# Tuning a minibinder against a Holdemania MarR regulator

The target, a MarR family transcriptional regulator from Holdemania, presents a chemically mixed site. Methionines and other greasy side chains lie among arginines, asparagines and exposed loop backbone. A binder has to cover the nonpolar surface while offering partners to the polar groups it takes away from water.

Target sequence: MHYEADENELMNLVRSVNNHMNHVLNQFYSPYGLTRPQAIVLSEIERNGPVTVSLLAHRLGMTTSNLCLIAQRLEKSGFLKRKRDPQDQRSVILINTAKSHDLIHQVQENVNEMIRQRLEYTDPENMDKIMEGLRLLNAVMMKQNQGDKACD

Starting minibinder, 66 residues: MPTVEERLEEMIRWFFGPDLNEEELAFYEDQFRSEFGDDERLSELFSLANMALAIIRVFLKVFELL

Co-folded model of the target and the binder:
């Protein structure tokens, strides 16, 4: 059973949360000239170390074509290097430069400080409610057919 | 009659931002195709209920990448 008003409220709420988070996060990336996909790529390489284009594209849910374009732009800007895998000439390995390492860590520190400041003013009881709501939303989105758990 | 790609772009710009550049738009299009598949399956997303679920799923996925 679908209630159109509830669906509209859910959509508007999620859109509002996304808009606020994007506004905050853009303050940390845009001074460095990075798009959000570019920042995601650099952060994943920073977290996991050197990685092939094909593996990274799979992890990030991207086509290799689109990831290659992003990597090419990041290499031109000095944020990463591309090297052929000596054991497989079809594979390209992506490696963050010292420039991207320094930038990603500065951005992460700024984001963590912003989060810490906002959590300082958040009632722990409200944080528990937010966490439970997000867990429930994630569970709903991960299931295609939920009859097994909802059936009593 | 808009194509699946045109409808998908409209949905992405409505939810994730009207001023996305081509790199950002391609990134979000990849997320929807990765989660839901080819154009035939994507075309089913444009009902209101399916659109809501699809957008929320992509939103959570992208949020986890950050």
């Amino acid at each position: 059973m679908h209630y159109e008003a509830d669906e509209n409220e859910l959509m508007n709420l999620v859109r509002s949360v996304n808009n606020h988070m994007n506004h905050v996060l853009n303050q940390f990336y845009s001074p460095y000239g990075l798009t959000r996909p570019q920042a995601i790529v650099l952060s994943e390489i920073e977290r996991n170390g050197p990685v092939t284009v094909s593996l990274l594209a799979h992890r990030l849910g991207m086509t290799t074509s689109n990831l290659c374009l992003i990597a090419q732009r990041l290499e031109k800007s000095g944020f990463l290097k591309r090297k052929r895998d000596p054991q497989d000439q079809r594979s390209v390995i992506l490696i963050n430069t010292a420039k991207s390492h320094d930038l990603i860590h500065q951005v992460q520190e700024n984001v963590n400080e912003m989060i810490r400041q906002r959590l300082e003013y958040t009632d722990p009881e409200n944080m528990d409610k937010i966490m439970e709501g997000l867990r429930l939303l994630n569970a709903v989105m991960m299931k295609q057919n939920q009859g097994d758990k909802a059936c009593d | 009659m808009p194509t699946v790609e045109e409808r998908l772009e409209e949905m992405i710009r409505w939810f994730f931002g009207p001023d996305l550049n081509e790199e950002e738009l391609a990134f979000y299009e990849d997320q929807f195709r990765s989660e839901f598949g080819d154009d035939e399956r994507l075309s089913e997303l444009f009902s209101l209920a399916n659109m809501a679920l699809a957008i929320i799923r992509v939103f959570l996925k992208v949020f986890e990448l950050l």

Every structure and binding outcome here is a computational prediction, and nothing has been measured. Each design is made from, and compared with, the best one so far, called the baseline.

At the start, the binder's helix 1 meets the target around Arg15, and helix 2 reaches from target Thr35 to Arg73. Helix 4 lies along a largely hydrophobic surface that includes target Met11, Val14, Leu137 and Met141. Mutations always refer to the binder.

## Design 1: Phe59 to Trp

Phe59, in helix 4, packs against target Val14 and Asn18. Changing it to Trp is predicted to make no real difference to binding, so the baseline stays. The indole adds contact with target Val17 and a hydrogen bond to Asn18, while binder Ile56 gains contact with target Met11. There is apparently room for a larger ring, but extra contacts need not bring a benefit.

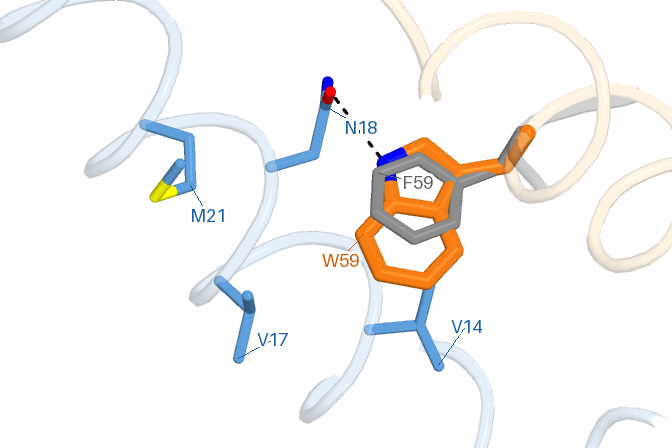
Phe59 to Trp near target Val14, Val17, Asn18 and Met21, with the old side chain gray, the new one orange and target residues blue. Here and below, any dashes link polar atoms that lie close in one sampled model; only those that persist from model to model count as bonds in the text.

## Design 2: Phe27 to Trp

Phe27, in helix 2, rests on target Pro37, Ile40 and Met62. Trp here seems to hurt predicted binding, and is dropped. It touches the same residues, but elsewhere binder Phe15 loses its backbone hydrogen bond to target Asn18, and binder Ile55 and Leu65 lose contact with target Met11 and Ile40, respectively. The bulkier ring may disturb how the rest of the binder sits.

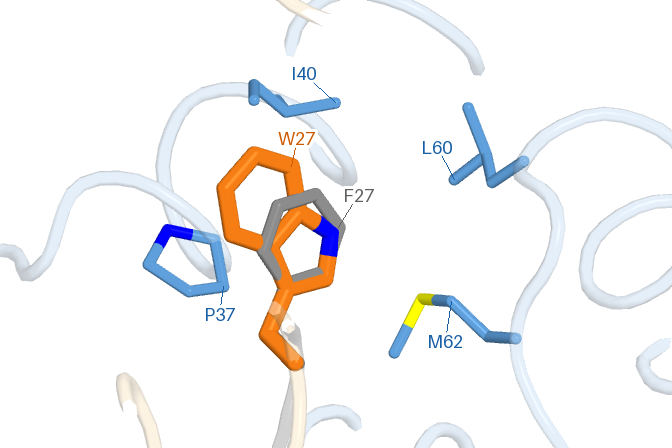
Phe27 to Trp beside target Pro37, Ile40, Leu60 and Met62.

## Design 3: Glu23 to Tyr, Glu24 to Tyr and Ala26 to Asp

All three positions lie in helix 2. Glu23 hydrogen-bonds to target Thr35 and Gln38, packs on Ile70 and forms a salt bridge with Arg73. Glu24 lies against target Thr35 and Pro37, and Ala26 grazes target Asn66.

Following these mutations, the complex shows severely impaired predicted binding, and they are discarded. No reliable pose emerges. Replacing two carboxylates with bulky rings plausibly disrupts the polar contacts, though the three effects cannot be separated.

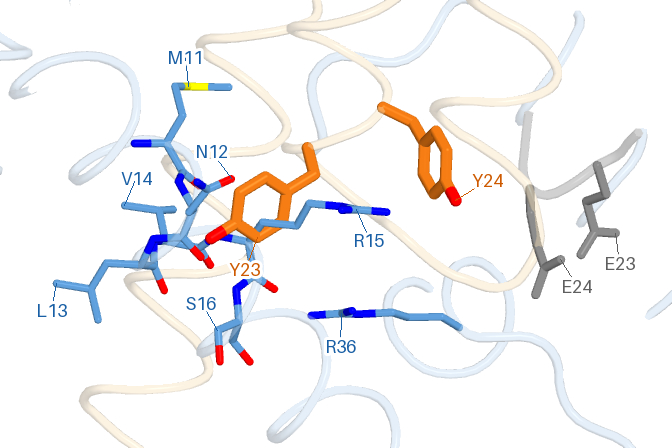
Glu23 to Tyr and Glu24 to Tyr, laid onto the earlier design's pose, with target Met11 through Ser16 and Arg36.

## Design 4: Glu24 to His, Ala26 to Lys and Leu48 to Trp

Glu24 contacts target Thr35 and Pro37, Ala26 brushes target Asn66, and Leu48, in helix 3, just reaches target Glu7 and Asn8. These mutations in the binder greatly weaken its modelled binding and are not kept. The model cannot place the binder with confidence. A more positive helix 2 may suit the nearby target arginines poorly, but the added bulk could also be responsible.

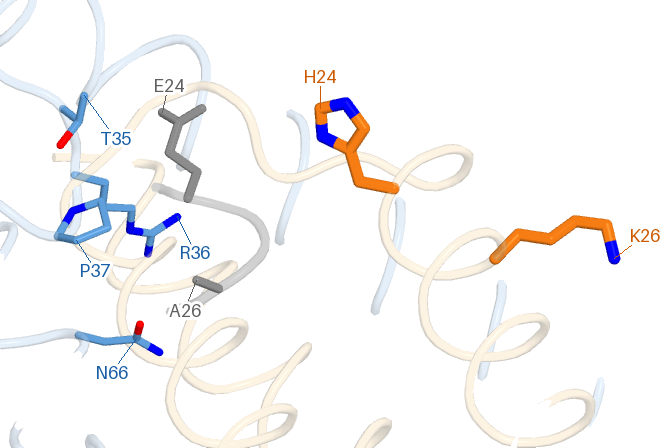
Glu24 to His and Ala26 to Lys, laid onto the earlier design's pose, near target Thr35, Arg36, Pro37 and Asn66.

## Design 5: Phe27 to Val

Phe27 covers the nonpolar patch of target Pro37, Ile40 and Met62. With Val in place, predicted binding is far weaker than for the baseline, which stands. No dependable pose is found. Val is probably too short to fill the patch, and its branching suits helices poorly. Together with the Trp result, this suggests a site closely matched to Phe.

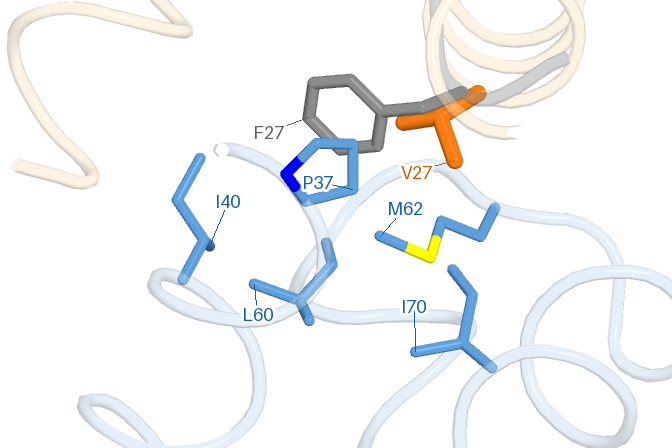
Phe27 to Val among target Pro37, Ile40, Leu60, Met62 and Ile70.

## Design 6: Phe15 to Tyr, Leu53 to Tyr and Val62 to Tyr

Phe15, in helix 1, packs on target Val14, Arg15 and Asn18, and its backbone hydrogen-bonds to Asn18. In helix 4, Leu53 meets target Met141, while Val62 skims target Arg36 and Ile40. The three tyrosines are expected to impair binding, and are left behind.

Tyr15 trades target Asn18 for Met11, Tyr53 keeps Met141, and Tyr62 packs on Arg36 and Ile40, hydrogen-bonding to the arginine. The pose shifts, however: binder Ile55 leaves target Met11, and binder Ile56 leaves target Leu10 and Met141. That lost hydrophobic packing may outweigh the new bond.

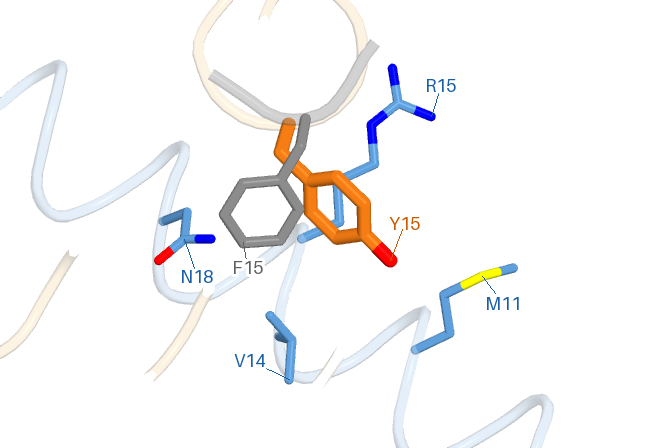
Phe15 to Tyr beside target Met11, Val14, Arg15 and Asn18.

## Design 7: Ala52 to Pro

Ala52, early in helix 4, touches target Met11. Pro seems to help predicted binding, and this design becomes the baseline. Its ring keeps Met11 and also reaches target Glu7, although binder Phe15 loses its backbone bond to target Asn18. Proline disrupts the middle of a helix but often fits near its start, where it may stiffen the backbone while adding packing surface.

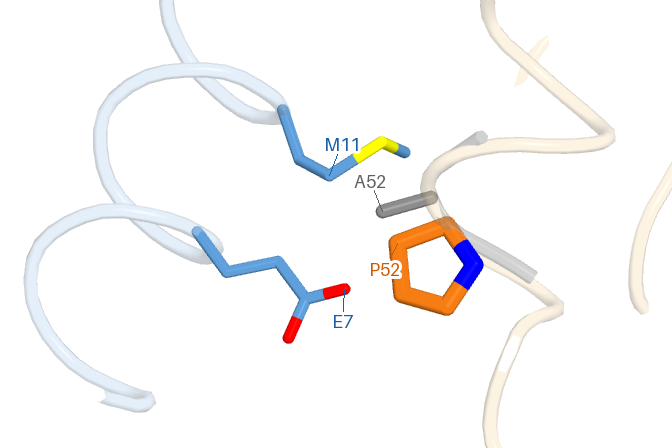
Ala52 to Pro against target Glu7 and Met11.

## Design 8: Glu24 to Gln

Glu24 packs on target Thr35 and Pro37. Following the change to Gln, the complex shows impaired predicted binding, so Glu stays. Gln makes the same contacts with nearly the same shape, which points to the missing charge. Attraction to nearby target Arg36 is one possibility, though no salt bridge is seen.

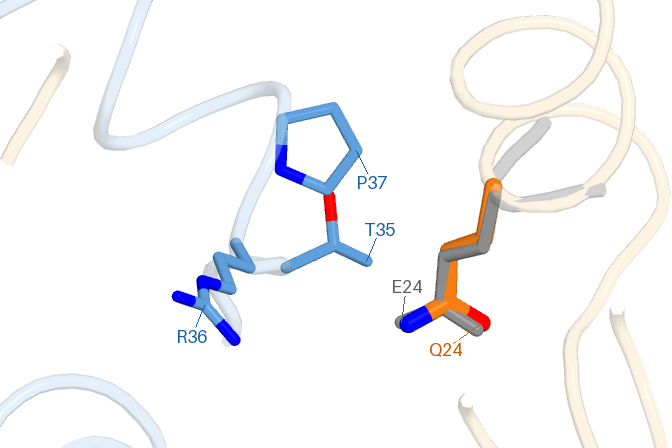
Glu24 to Gln near target Thr35, Arg36 and Pro37.

## Design 9: Glu23 to Ser

Glu23 bonds to target Thr35, Gln38 and Arg73 and lies against Ile70. Ser at this position in the binder sharply weakens modelled binding and is rejected. It makes only glancing contact with Ile70, and backbone hydrogen bonds gained from binder Phe15 to target Asn18 and binder Ala26 to target Asn66 do not compensate. Ser apparently lacks the reach and charge to sustain the polar network.

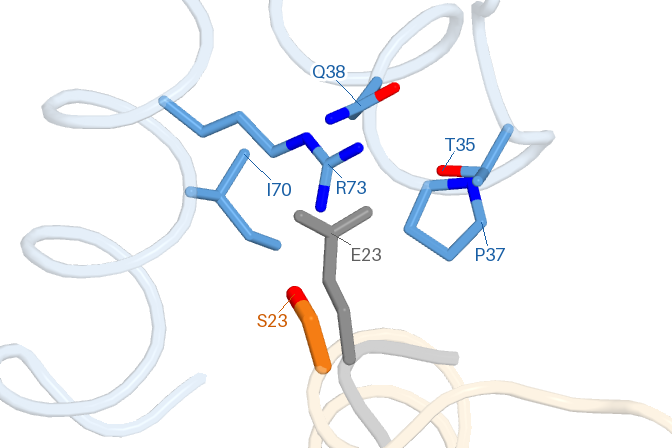
Glu23 to Ser with target Thr35, Pro37, Gln38, Ile70 and Arg73.

## Design 10: Glu24 to Leu

Glu24's contacts with target Thr35 and Pro37 involve packing alone. With Leu in place, predicted binding is much weaker than for the baseline, and Glu is retained. The binder has no trustworthy pose. Gln removes the charge and Leu removes the polarity too, so the position appears to favor both.

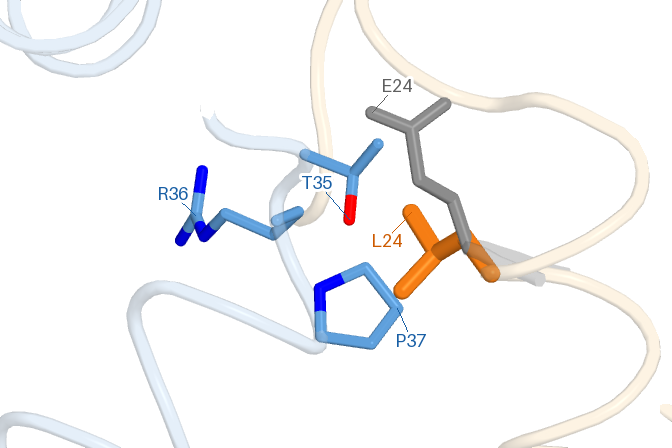
Glu24 to Leu near target Thr35, Arg36 and Pro37.

## Design 11: Glu64 to Ser

Glu64, late in helix 4, only brushes target Asn138. Changing it to Ser is predicted to improve binding, and the mutation joins Pro52 in the baseline. Ser makes no lasting target contact, and binder Leu66 loses its packing on target Arg36, so contacts do not explain the gain. Removing an unpaired charge from the interface edge might help.

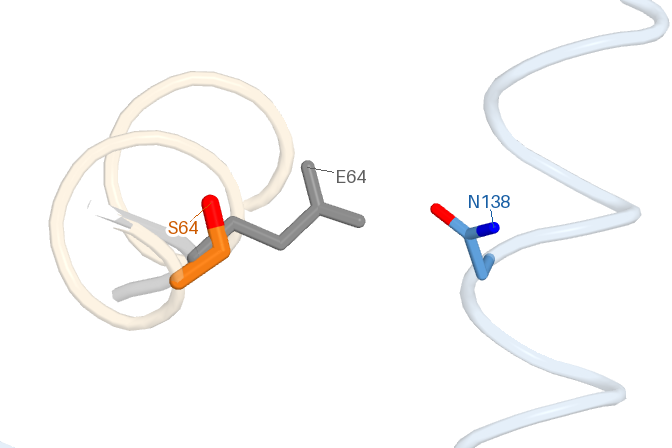
Glu64 to Ser near target Asn138.

## Design 12: Glu5 to Arg, Met11 to His and Leu65 to Met

Binder Glu5 and Met11, in helix 1, have no steady contact with the target. Leu65, at the end of helix 4, packs on target Ile40 and Leu60. The combination seems to help predicted binding, and all three enter the baseline.

Arg5 and His11 make no steady contact either, and Met65 keeps the same partners. Flexible Met might fit better, or the helix 1 changes might act through the binder's fold, but no single mutation can be credited.

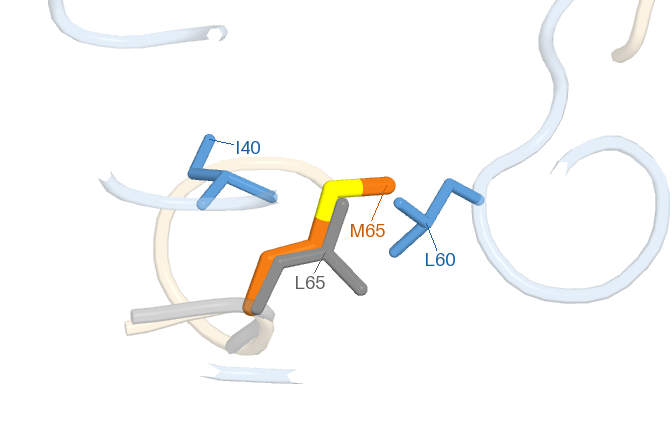
Leu65 to Met against target Ile40 and Leu60.

## Design 13: Gln31 to Leu, Pro52 to Ala and Phe63 to Ser

Gln31, in helix 2, hydrogen-bonds to the backbone of target Leu60 and Gly61. In helix 4, Pro52 meets target Glu7 and Met11, and Phe63 packs on target Met21. Following these mutations, the complex shows greatly impaired predicted binding, and the baseline holds.

Leu31 touches Gly61 but cannot make the hydrogen bonds, Ala52 keeps only Met11, and Ser63 loses Met21. Reverting Pro52 undoes an earlier gain, and the other losses plausibly add to the cost.

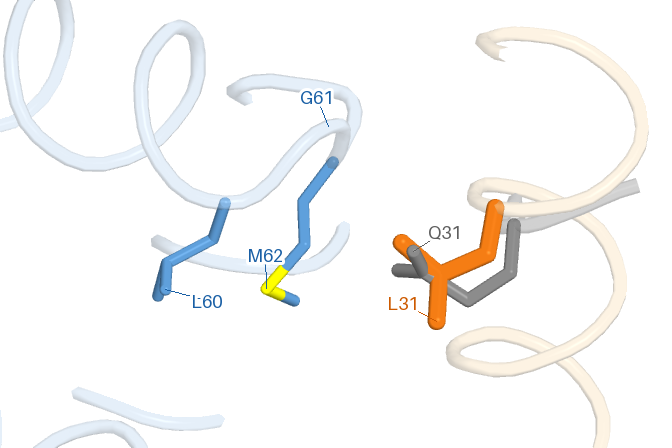
Gln31 to Leu beside target Leu60, Gly61 and Met62.

## Design 14: Glu23 to Phe, Lys61 to Arg and Leu66 to Gln

Glu23 holds its network with target Thr35, Gln38 and Arg73. Lys61, in helix 4, grazes target Gly61 and Met142, and the binder's terminal Leu66 packs on target Ile40. Together these mutations weaken modelled binding and are set aside.

Phe23 packs on target Leu69 and Arg73 without hydrogen bonds or a salt bridge. Arg61 skims target Leu60 and Gly61, and Gln66 touches target Arg36 and Ile40. Given the Ser23 result, the lost carboxylate is the likeliest cause, perhaps partly offset by ring packing.

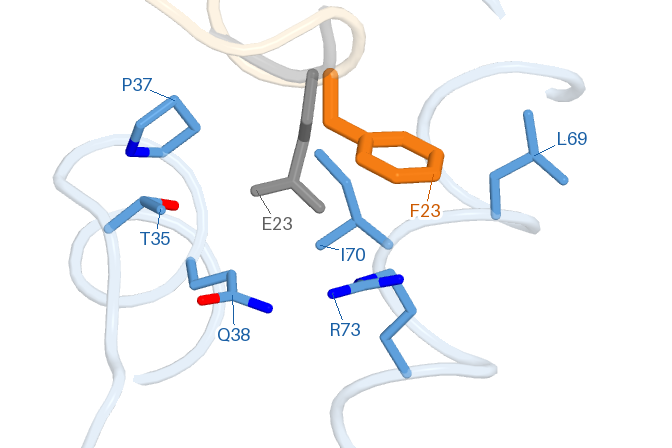
Glu23 to Phe among target Thr35, Pro37, Gln38, Leu69, Ile70 and Arg73.

## Design 15: Trp14 to Gln, Asp30 to His and Arg57 to His

Trp14, in helix 1, packs on target Met11 and Arg15, with a backbone hydrogen bond to the latter. Asp30, in helix 2, lies against target Met62 and hydrogen-bonds to Thr63 and Asn66. In this baseline, Arg57 of helix 4 packs on target Met141 and Met142 and hydrogen-bonds to Asn145.

With these mutations in place, predicted binding is far weaker than for the baseline, and none is kept. The pose becomes uncertain. Three separate contact regions change at once, and any could be responsible.

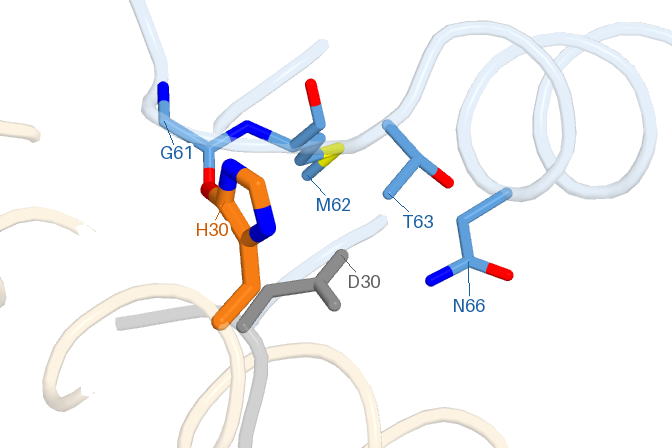
Asp30 to His near target Gly61, Met62, Thr63 and Asn66.

## Design 16: Arg33 to Tyr, Arg41 to Ala and Ser43 to Ala

Arg33, in helix 2, and Arg41 and Ser43, in helix 3, make no steady target contact. These mutations are expected to make no real difference to binding, and the baseline is unchanged. The replacements also stay clear of the target, which likely explains the tolerance.

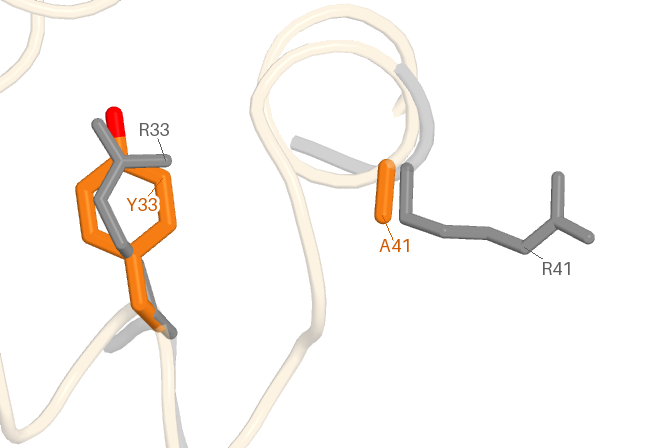
Arg33 to Tyr and Arg41 to Ala, with no target residue close enough to draw.

## Design 17: Glu24 to Tyr, Gln31 to Ser and Arg57 to Trp

Glu24 touches target Thr35 and Pro37, Gln31 bonds to the backbone of target Leu60 and Gly61, and Arg57 contacts target Met141, Met142 and Asn145. The set seems to hurt predicted binding badly, and is dropped. No convincing pose remains. Losing Glu24 is costly even alone, so this says little about the other two mutations.

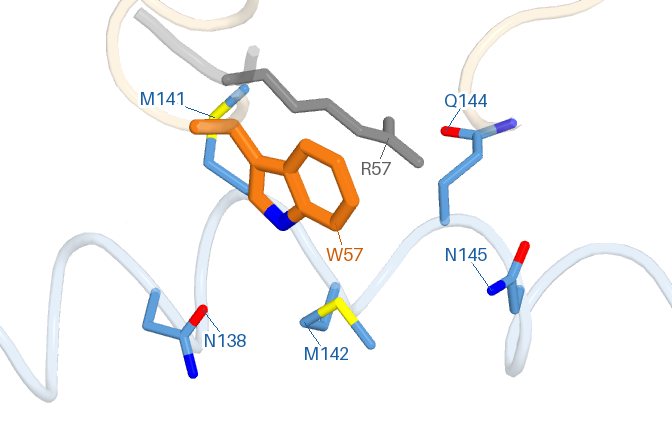
Arg57 to Trp near target Asn138, Met141, Met142, Gln144 and Asn145.

## The final design

Design 12 is the best overall, with a confidently modelled interface and far better predicted binding than the start. It carries Glu5 to Arg, Met11 to His, Ala52 to Pro, Glu64 to Ser and Leu65 to Met.

Final sequence: MPTVRERLEEHIRWFFGPDLNEEELAFYEDQFRSEFGDDERLSELFSLANMPLAIIRVFLKVFSML

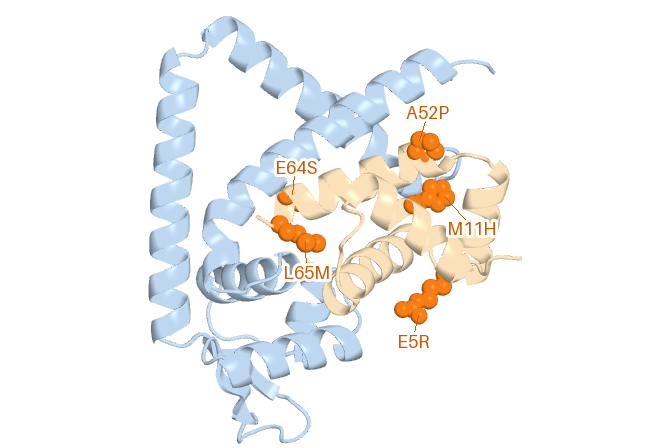
The final complex, with the target pale blue, the binder pale orange and the side chains that differ from the start as orange spheres.

## What this target wants from a binder

The predictions most clearly favor precise chemistry on binder helix 2: Glu23 facing target Thr35, Gln38 and Arg73, a second carboxylate at position 24, and Phe27 on target Pro37, Ile40 and Met62. Binder Asp30 and Gln31 add hydrogen bonds around target residues 60 to 66, though neither is tested alone.

Elsewhere, the favored models place binder Trp14 and Phe15 around target Arg15, and helix 4's Leu53, Ile55, Ile56, Phe59, Leu60 and Phe63 on the methionine-rich surface. Binder Arg57 reaches target Asn145, and binder Met65 covers target Ile40 and Leu60. Most of these preferences rest on contacts or grouped mutations. Single mutations support Pro at 52, Ser at 64, and either Phe or Trp at 59.

The predictions disfavor removing either the Glu23 or Glu24 charge, resizing Phe27, and adding several bulky rings that shift the pose. An extra hydrogen bond appears to be worth little if the surrounding packing suffers.